The target is a DUF6527 family protein from Microbacteriaceae, possibly a single domain of it.

Target sequence: MTASHLRPQFVELIPAQLAEGVLYISTQYKTAVHLCPCGCGNRSVTPISPAQWALKWDGAEVSLWPSVGNWGFPCKSHYVIRDGRVHWASRWTEAQIERGAQRDRADRQSYYRAVRRPAEPDASGWRRHLPGFLRTAARAIRSHPDDS

Starting minibinder, 69 residues: MKNYFEVMLKFPDGDEAKIYITKDKTDALRVLIAIVKAASNADVYVRDSNGKGKVIEAYHKGKKTTYKL

Modelled complex:
Amino acid sequence: MTASHLRPQFVELIPAQLAEGVLYISTQYKTAVHLCPCGCGNRSVTPISPAQWALKWDGAEVSLWPSVGNWGFPCKSHYVIRDGRVHWASRWTEAQIERGAQRDRADRQSYYRAVRRPAEPDASGWRRHLPGFLRTAARAIRSHPDDS
Amino acid sequence: MKNYFEVMLKFPDGDEAKIYITKDKTDALRVLIAIVKAASNADVYVRDSNGKGKVIEAYHKGKKTTYKL
């Protein structure tokens, strides 16, 4: 069955059997999982991390950032989830996929600019939970000048 | 001057994700309550970006709390 809407469901553990039309969000394992809306039964996984803003939830509907591309599935499905709705993307060329990735990076940069990265307020709570591996990960990915 | 509020989801390992941002404090609190209703076992809070990340309101496992991060 093709799904046109994904209903968010927060869980501690992703269930062994997933329901169609549900996007499961694990508050324990920093991941979101849904069945491909094309009906193929494969699981699409979205990591949730501080380095990437992959999930937005406005209290009712969920959006995933960026588009979802299931290139390893036989269906090769790709779509955007915005405000809970599945927007099927046309088949993209490699150039179009690369431009989409650049747009997603620009969207994240605009978000950080708009919200003002967590500037140096007192970092006592937040930064205590960022051990040195995040600095190492940031160093590994700081090949682009996005830390203004 | 930037007046905005961030709704944060806190994970057990200490990582946090910004899942909503708004310039309207009431809107941020609305979303916070919606998360508490949708995810009663989640750790969530609203912080004021202009207050140097000051926490406005927090819920731990569905219970409103005086938080420390």

The site combines target strand residues F10, K30 and L55 to W57 with loop residues including E12, T27, Q28 and D58. At the start, the binder's second strand pairs with the target backbone at W57, and its helix lies against target F10, W57 and D58. All structures and binding effects here are computed, and none is measured.

Each mutant is made from, and compared with, the working design, the best one so far. Mutations are always in the binder, and target residues are labelled as such.

## Mutant 1

What happens with Y4A and D15A?

Result: The mutant scores level with the starting design, which stays. Loop residue 4 leaves target V115, and strand residue 15 loses its salt bridge to target K30. Neither contact seems essential here.

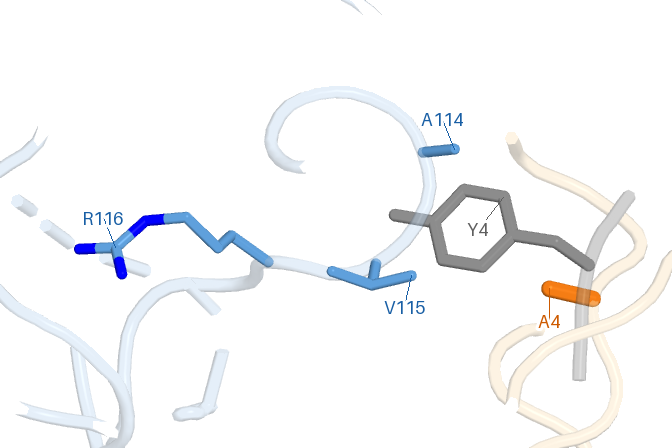
Y4A near target V115, with the old side chain gray, the new one orange and target residues blue. These views use one predicted model apiece and draw its polar contacts as dashes; a bond that most other predictions lack is treated as absent in the text.

## Mutant 2

How do F11Q and G53W fare?

Result: This is expected to be a far weaker binder, and no reliable pose emerges. Strand residue F11 lay against target T27, K30 and I48, where polar glutamine may substitute poorly. G53 had no lasting target contact, but tryptophan there could strain the fold.

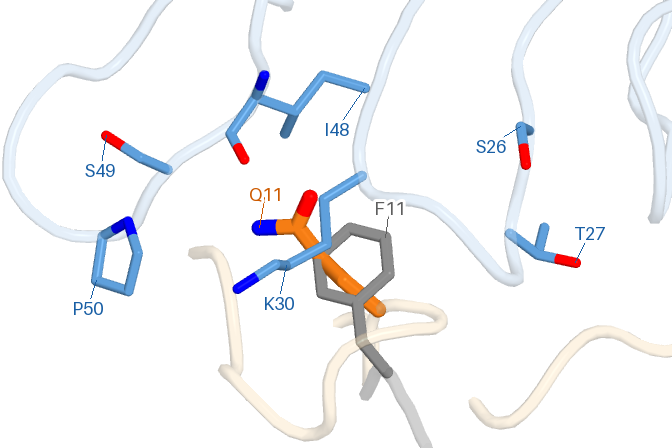
F11Q laid onto the earlier pose, near target T27, K30 and I48.

## Mutant 3

What follows from P12S with R30I?

Result: The pair scores below the working design. Loop residue S12 gains a hydrogen bond to the target Q28 backbone, but isoleucine on the helix cannot replace R30's bond to the target D58 backbone. The pose shifts, and binder I21 leaves target Y111.

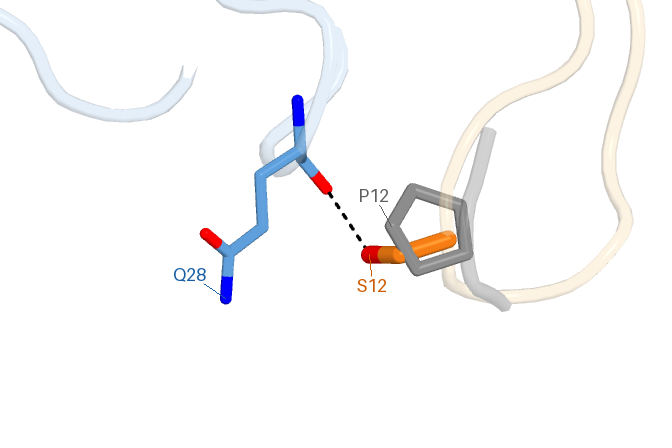
P12S beside target Q28, with the old binder laid onto the new pose.

## Mutant 4

Where do E16V, K18I and V31Q lead?

Result: A weaker binder is expected. On the second strand, V16 makes no lasting contact and I18 meets target V115. Helix residue Q31 hydrogen-bonds to the backbone of target D58 and G59. These gains may be outweighed as binder R30 loses its bond and I21 leaves target Y111.

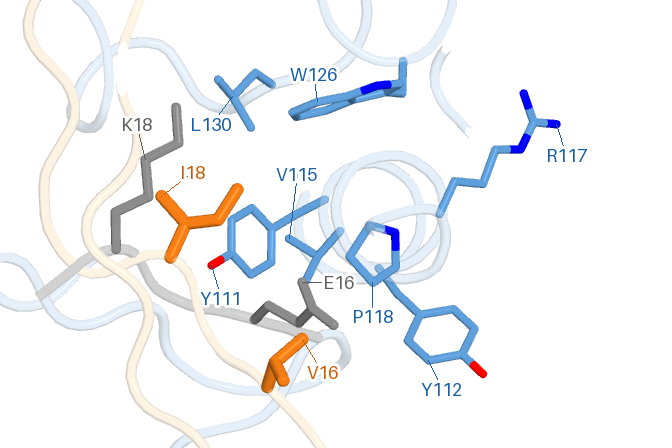
K18I and E16V, with target Y111, Y112 and V115.

## Mutant 5

What do G14V and Y20L do?

Result: The mutant scores far below the working design, with no dependable pose. Y20 had rested on target K56 and D58. G14 had no lasting contact, but branched valine may distort the start of the second strand. Either mutation could be responsible.

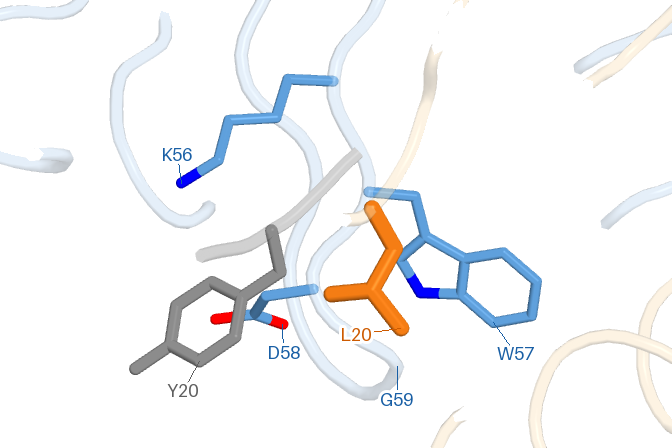
Y20L beside target K56 and D58.

## Mutant 6

What comes of P12N and I35F?

Result: This is expected to be a stronger binder, and it becomes the working design. Proline merely rested on target Q28, whereas N12 pairs backbones with it and hydrogen-bonds to target Q28 and Y29. On the helix, I35 reached only target W57, while F35 also reaches target F10 and T27, plausibly filling an aromatic patch. Binder N41 and K61 gain bonds to target Q28 too. The two mutations share the credit.

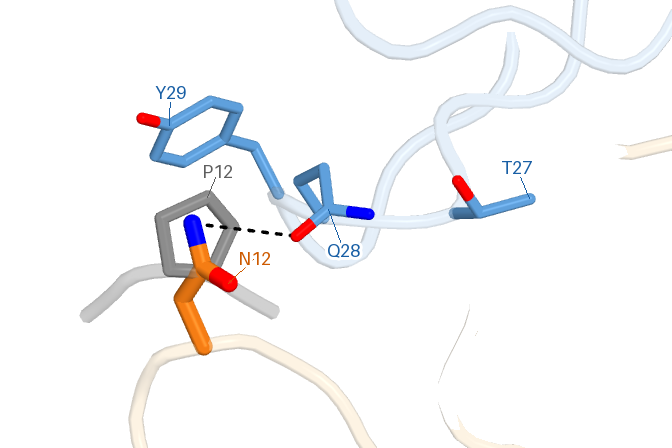
P12N beside target T27, Q28 and Y29.

## Mutant 7

How do R30K, F35I and N41D compare?

Result: They score below the working design. Binder K30 loses arginine's bond to target D58, and I35 keeps only target W57. Loop residue D41 gains hydrogen bonds to target T27 and Q28 but brings a negative charge near target E12, which probably repels it.

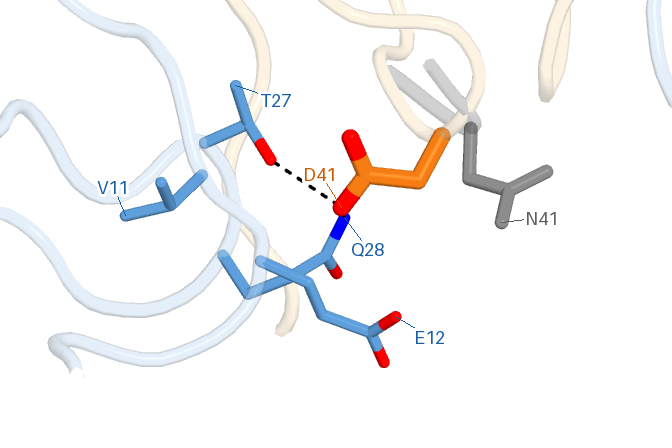
N41D near target E12, T27 and Q28, with the old binder laid onto the new pose.

## Mutant 8

What is the effect of K18V and I21R?

Result: The mutant scores above the working design and replaces it. Both second-strand positions give up contact with target Y111. V18 only grazes target L55, and R21 has no lasting partner, so the contacts do not explain the gain.

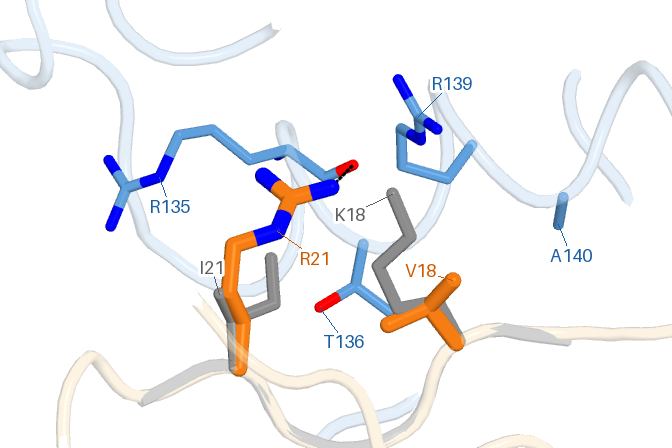
K18V and I21R with target R135, T136, R139 and A140, the old binder laid onto the new pose.

## Mutant 9

What about Y20N, A39D and N41L?

Result: A stronger binder is expected, and all three are carried forward. N20 trades contact with target K56 and D58 for a hydrogen bond to the target W57 backbone. Loop residue D39 stays against target F10 and adds a bond to target T27. L41 gives up a bond to target E12 but lies against target E12 and Q28. Binder I19 and V31 also gain contacts with target W57, so the benefit may be spread across the site.

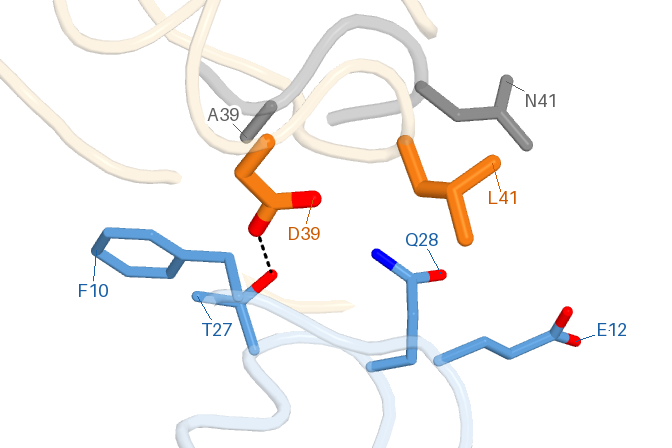
N41L and A39D with target F10, E12, T27 and Q28.

## Mutant 10

What happens with L41I, A42N and R47K?

Result: This mutant scores far below the working design. I41 keeps target E12 but loses target Q28, as do binder N12 and K61. N42 adds a hydrogen bond to target T27, and position 47 stays out of contact. Losing the network around target Q28 is the likely cost.

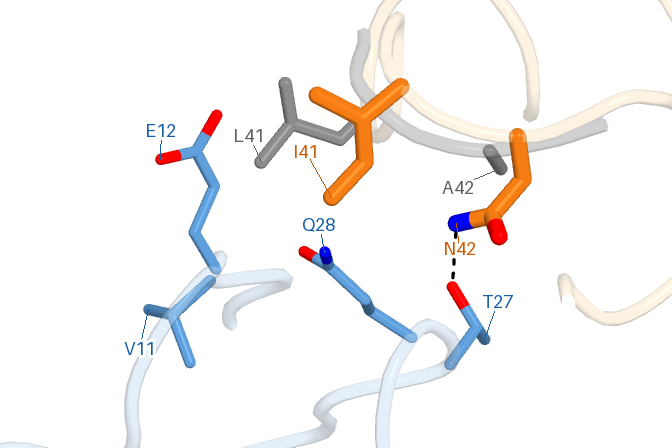
L41I and A42N with target E12, T27 and Q28.

## Mutant 11

How do V31T and N50D fare?

Result: The two designs score about the same, and the working design stays. Threonine, similar in shape to valine, keeps the contacts with target W57, and loop position 50 remains unengaged. Binder residues 30 and 31 both lose target D58, suggesting that those contacts are dispensable here.

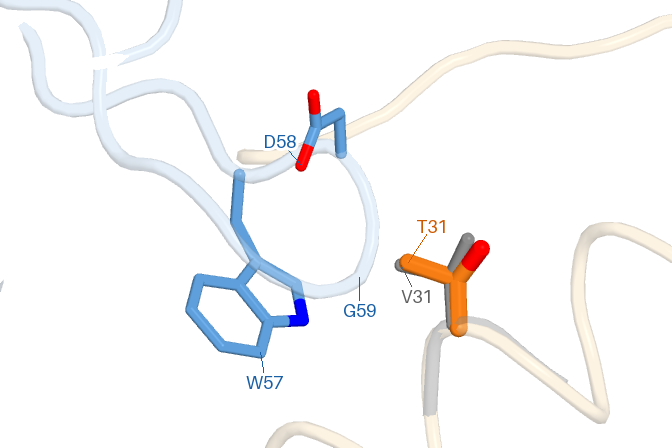
V31T near target W57 and D58, with the old binder laid onto the new pose.

## Mutant 12

What follows from D15E and F35W?

Result: The mutant is expected to be a far weaker binder, and its pose is uncertain. D15 had formed a salt bridge with target K30, and glutamate keeps that charge. Tryptophan is the likelier culprit, perhaps too bulky for F35's place against target F10 and W57.

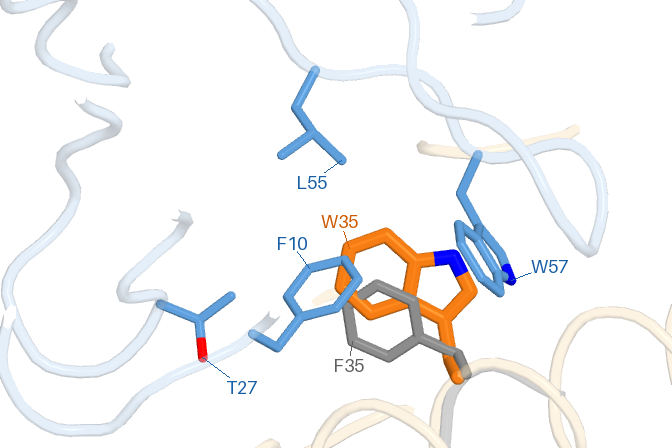
F35W laid onto the earlier pose, near target F10 and W57.

## Mutant 13

What do N12S and F35V do?

Result: They score far below the working design, leaving no trustworthy pose. Serine may be too short to reproduce N12's bonds to target Q28, and valine too small to span target F10 and W57.

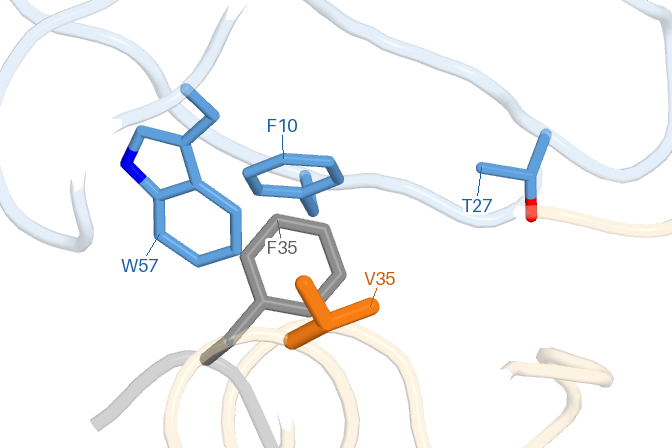
F35V with target F10, T27 and W57.

## Mutant 14

Where do V18I and V31F lead?

Result: A far weaker binder is expected. I18 grazes target W53 instead of L55. F31 still touches target W57 and D58, but its backbone bond to target W57 disappears, as does that of binder I19. The large ring may push the paired strands apart.

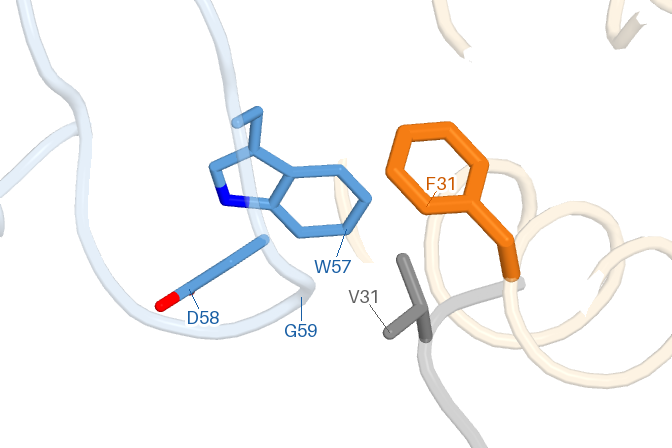
V31F beside target W57, D58 and G59.

## Mutant 15

What comes of D39H, R47W and G53R?

Result: The trio scores below the working design. H39 keeps aspartate's partners and adds target V11, W47 only brushes target R113, and R53 makes no lasting contact. Binder L41 loses target Q28 and N12 loses its bond to that residue's backbone, which may explain the decline.

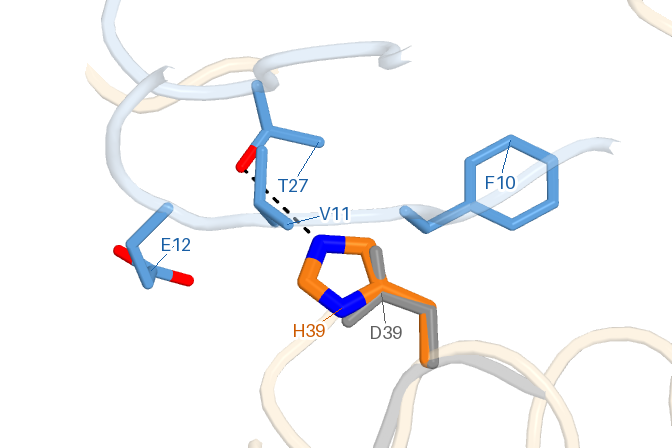
D39H near target F10, V11 and T27, with the old binder laid onto the new pose.

## Mutant 16

How do R21I and F35I compare?

Result: Restoring these starting residues is expected to give a far weaker binder. Position 21 has no lasting contact either way. I35 loses target F10, while binder V31 leaves target W57 and I19 stops packing against it. Phenylalanine may help seat its neighbors, though its effect is not isolated.

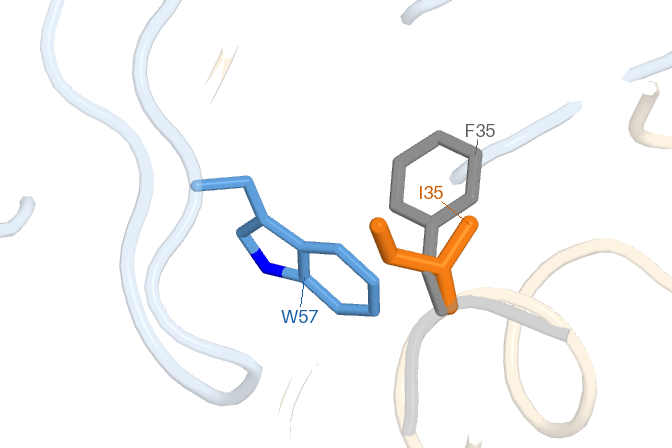
F35I beside target W57, with the old binder laid onto the new pose.

## Mutant 17

What is the effect of F11L and F35L?

Result: The mutant scores far below the working design. L11 keeps target K30 and adds P50, and L35 still touches target F10 and W57. Yet the pose shifts, and binder N12 and K61 lose hydrogen bonds to target Q28. Flat rings may position the binder better than leucines do.

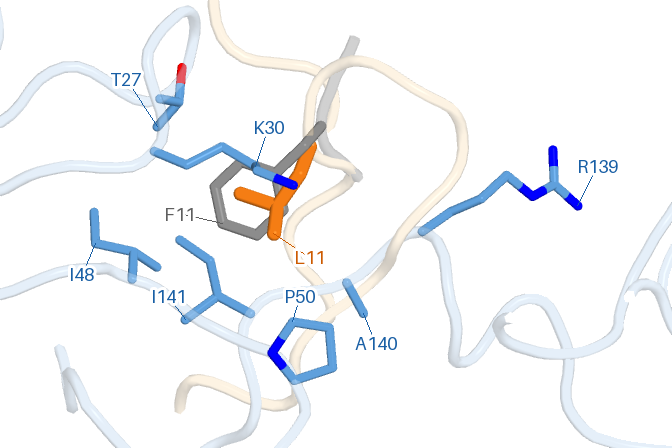
F11L near target K30 and P50, with the old binder laid onto the new pose.

## Mutant 18

What happens with I19A and F35W?

Result: Expect a far weaker binder. A19 keeps the backbone pairing but loses isoleucine's side-chain contact with target L55 and W57. W35 still meets target F10 and W57, while binder N20 and V31 lose their bonds to target W57. A cavity at 19, crowding at 35, or both could be the cause.

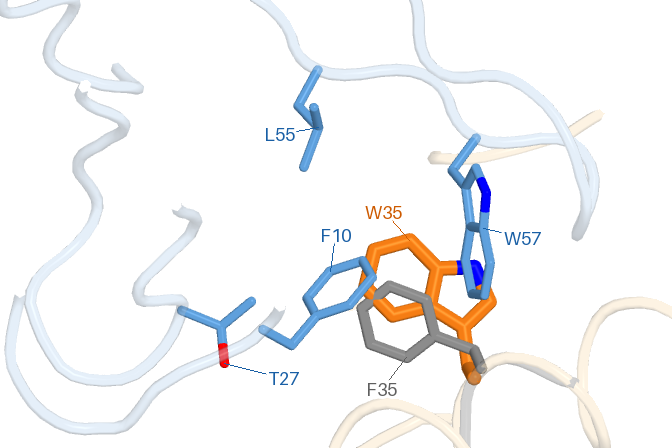
F35W near target F10, L55 and W57, with the old binder laid onto the new pose.

## What the target wants

The best design is mutant 9, which carries P12N, K18V, Y20N, I21R, I35F, A39D and N41L. It scores far above the start, with a confidently predicted interface.

Final sequence: MKNYFEVMLKFNDGDEAVINRTKDKTDALRVLIAFVKADSLADVYVRDSNGKGKVIEAYHKGKKTTYKL

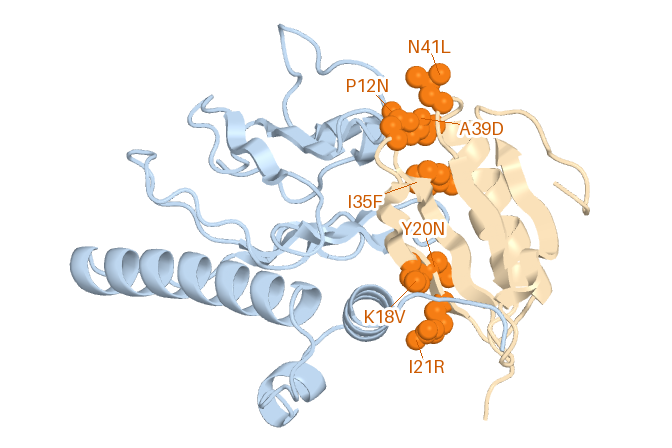
The final complex, with the target pale blue, the binder pale orange and side chains that differ from the start as orange spheres.

Because mutations came in groups, each residue preference is an inference. Around target F10, L55 and W57, the predictions favor a close hydrophobic fit: isoleucine at binder 19, phenylalanine at 35 and a compact valine or threonine at 31. Binder I19, N20 and V31 also hydrogen-bond with the target W57 backbone.

Around target T27 and Q28, they favor hydrogen bonding from binder N12, D39 and K61, with leucine at 41. Target K30 meets binder F11 and the acidic D13 and D15, although D15 was dispensable in the starting design.

The predictions argue against replacing either F11 or F35, placing a bulky ring at 31 or a negative charge near target E12, and gaining new contacts at the expense of those with target Q28 and W57.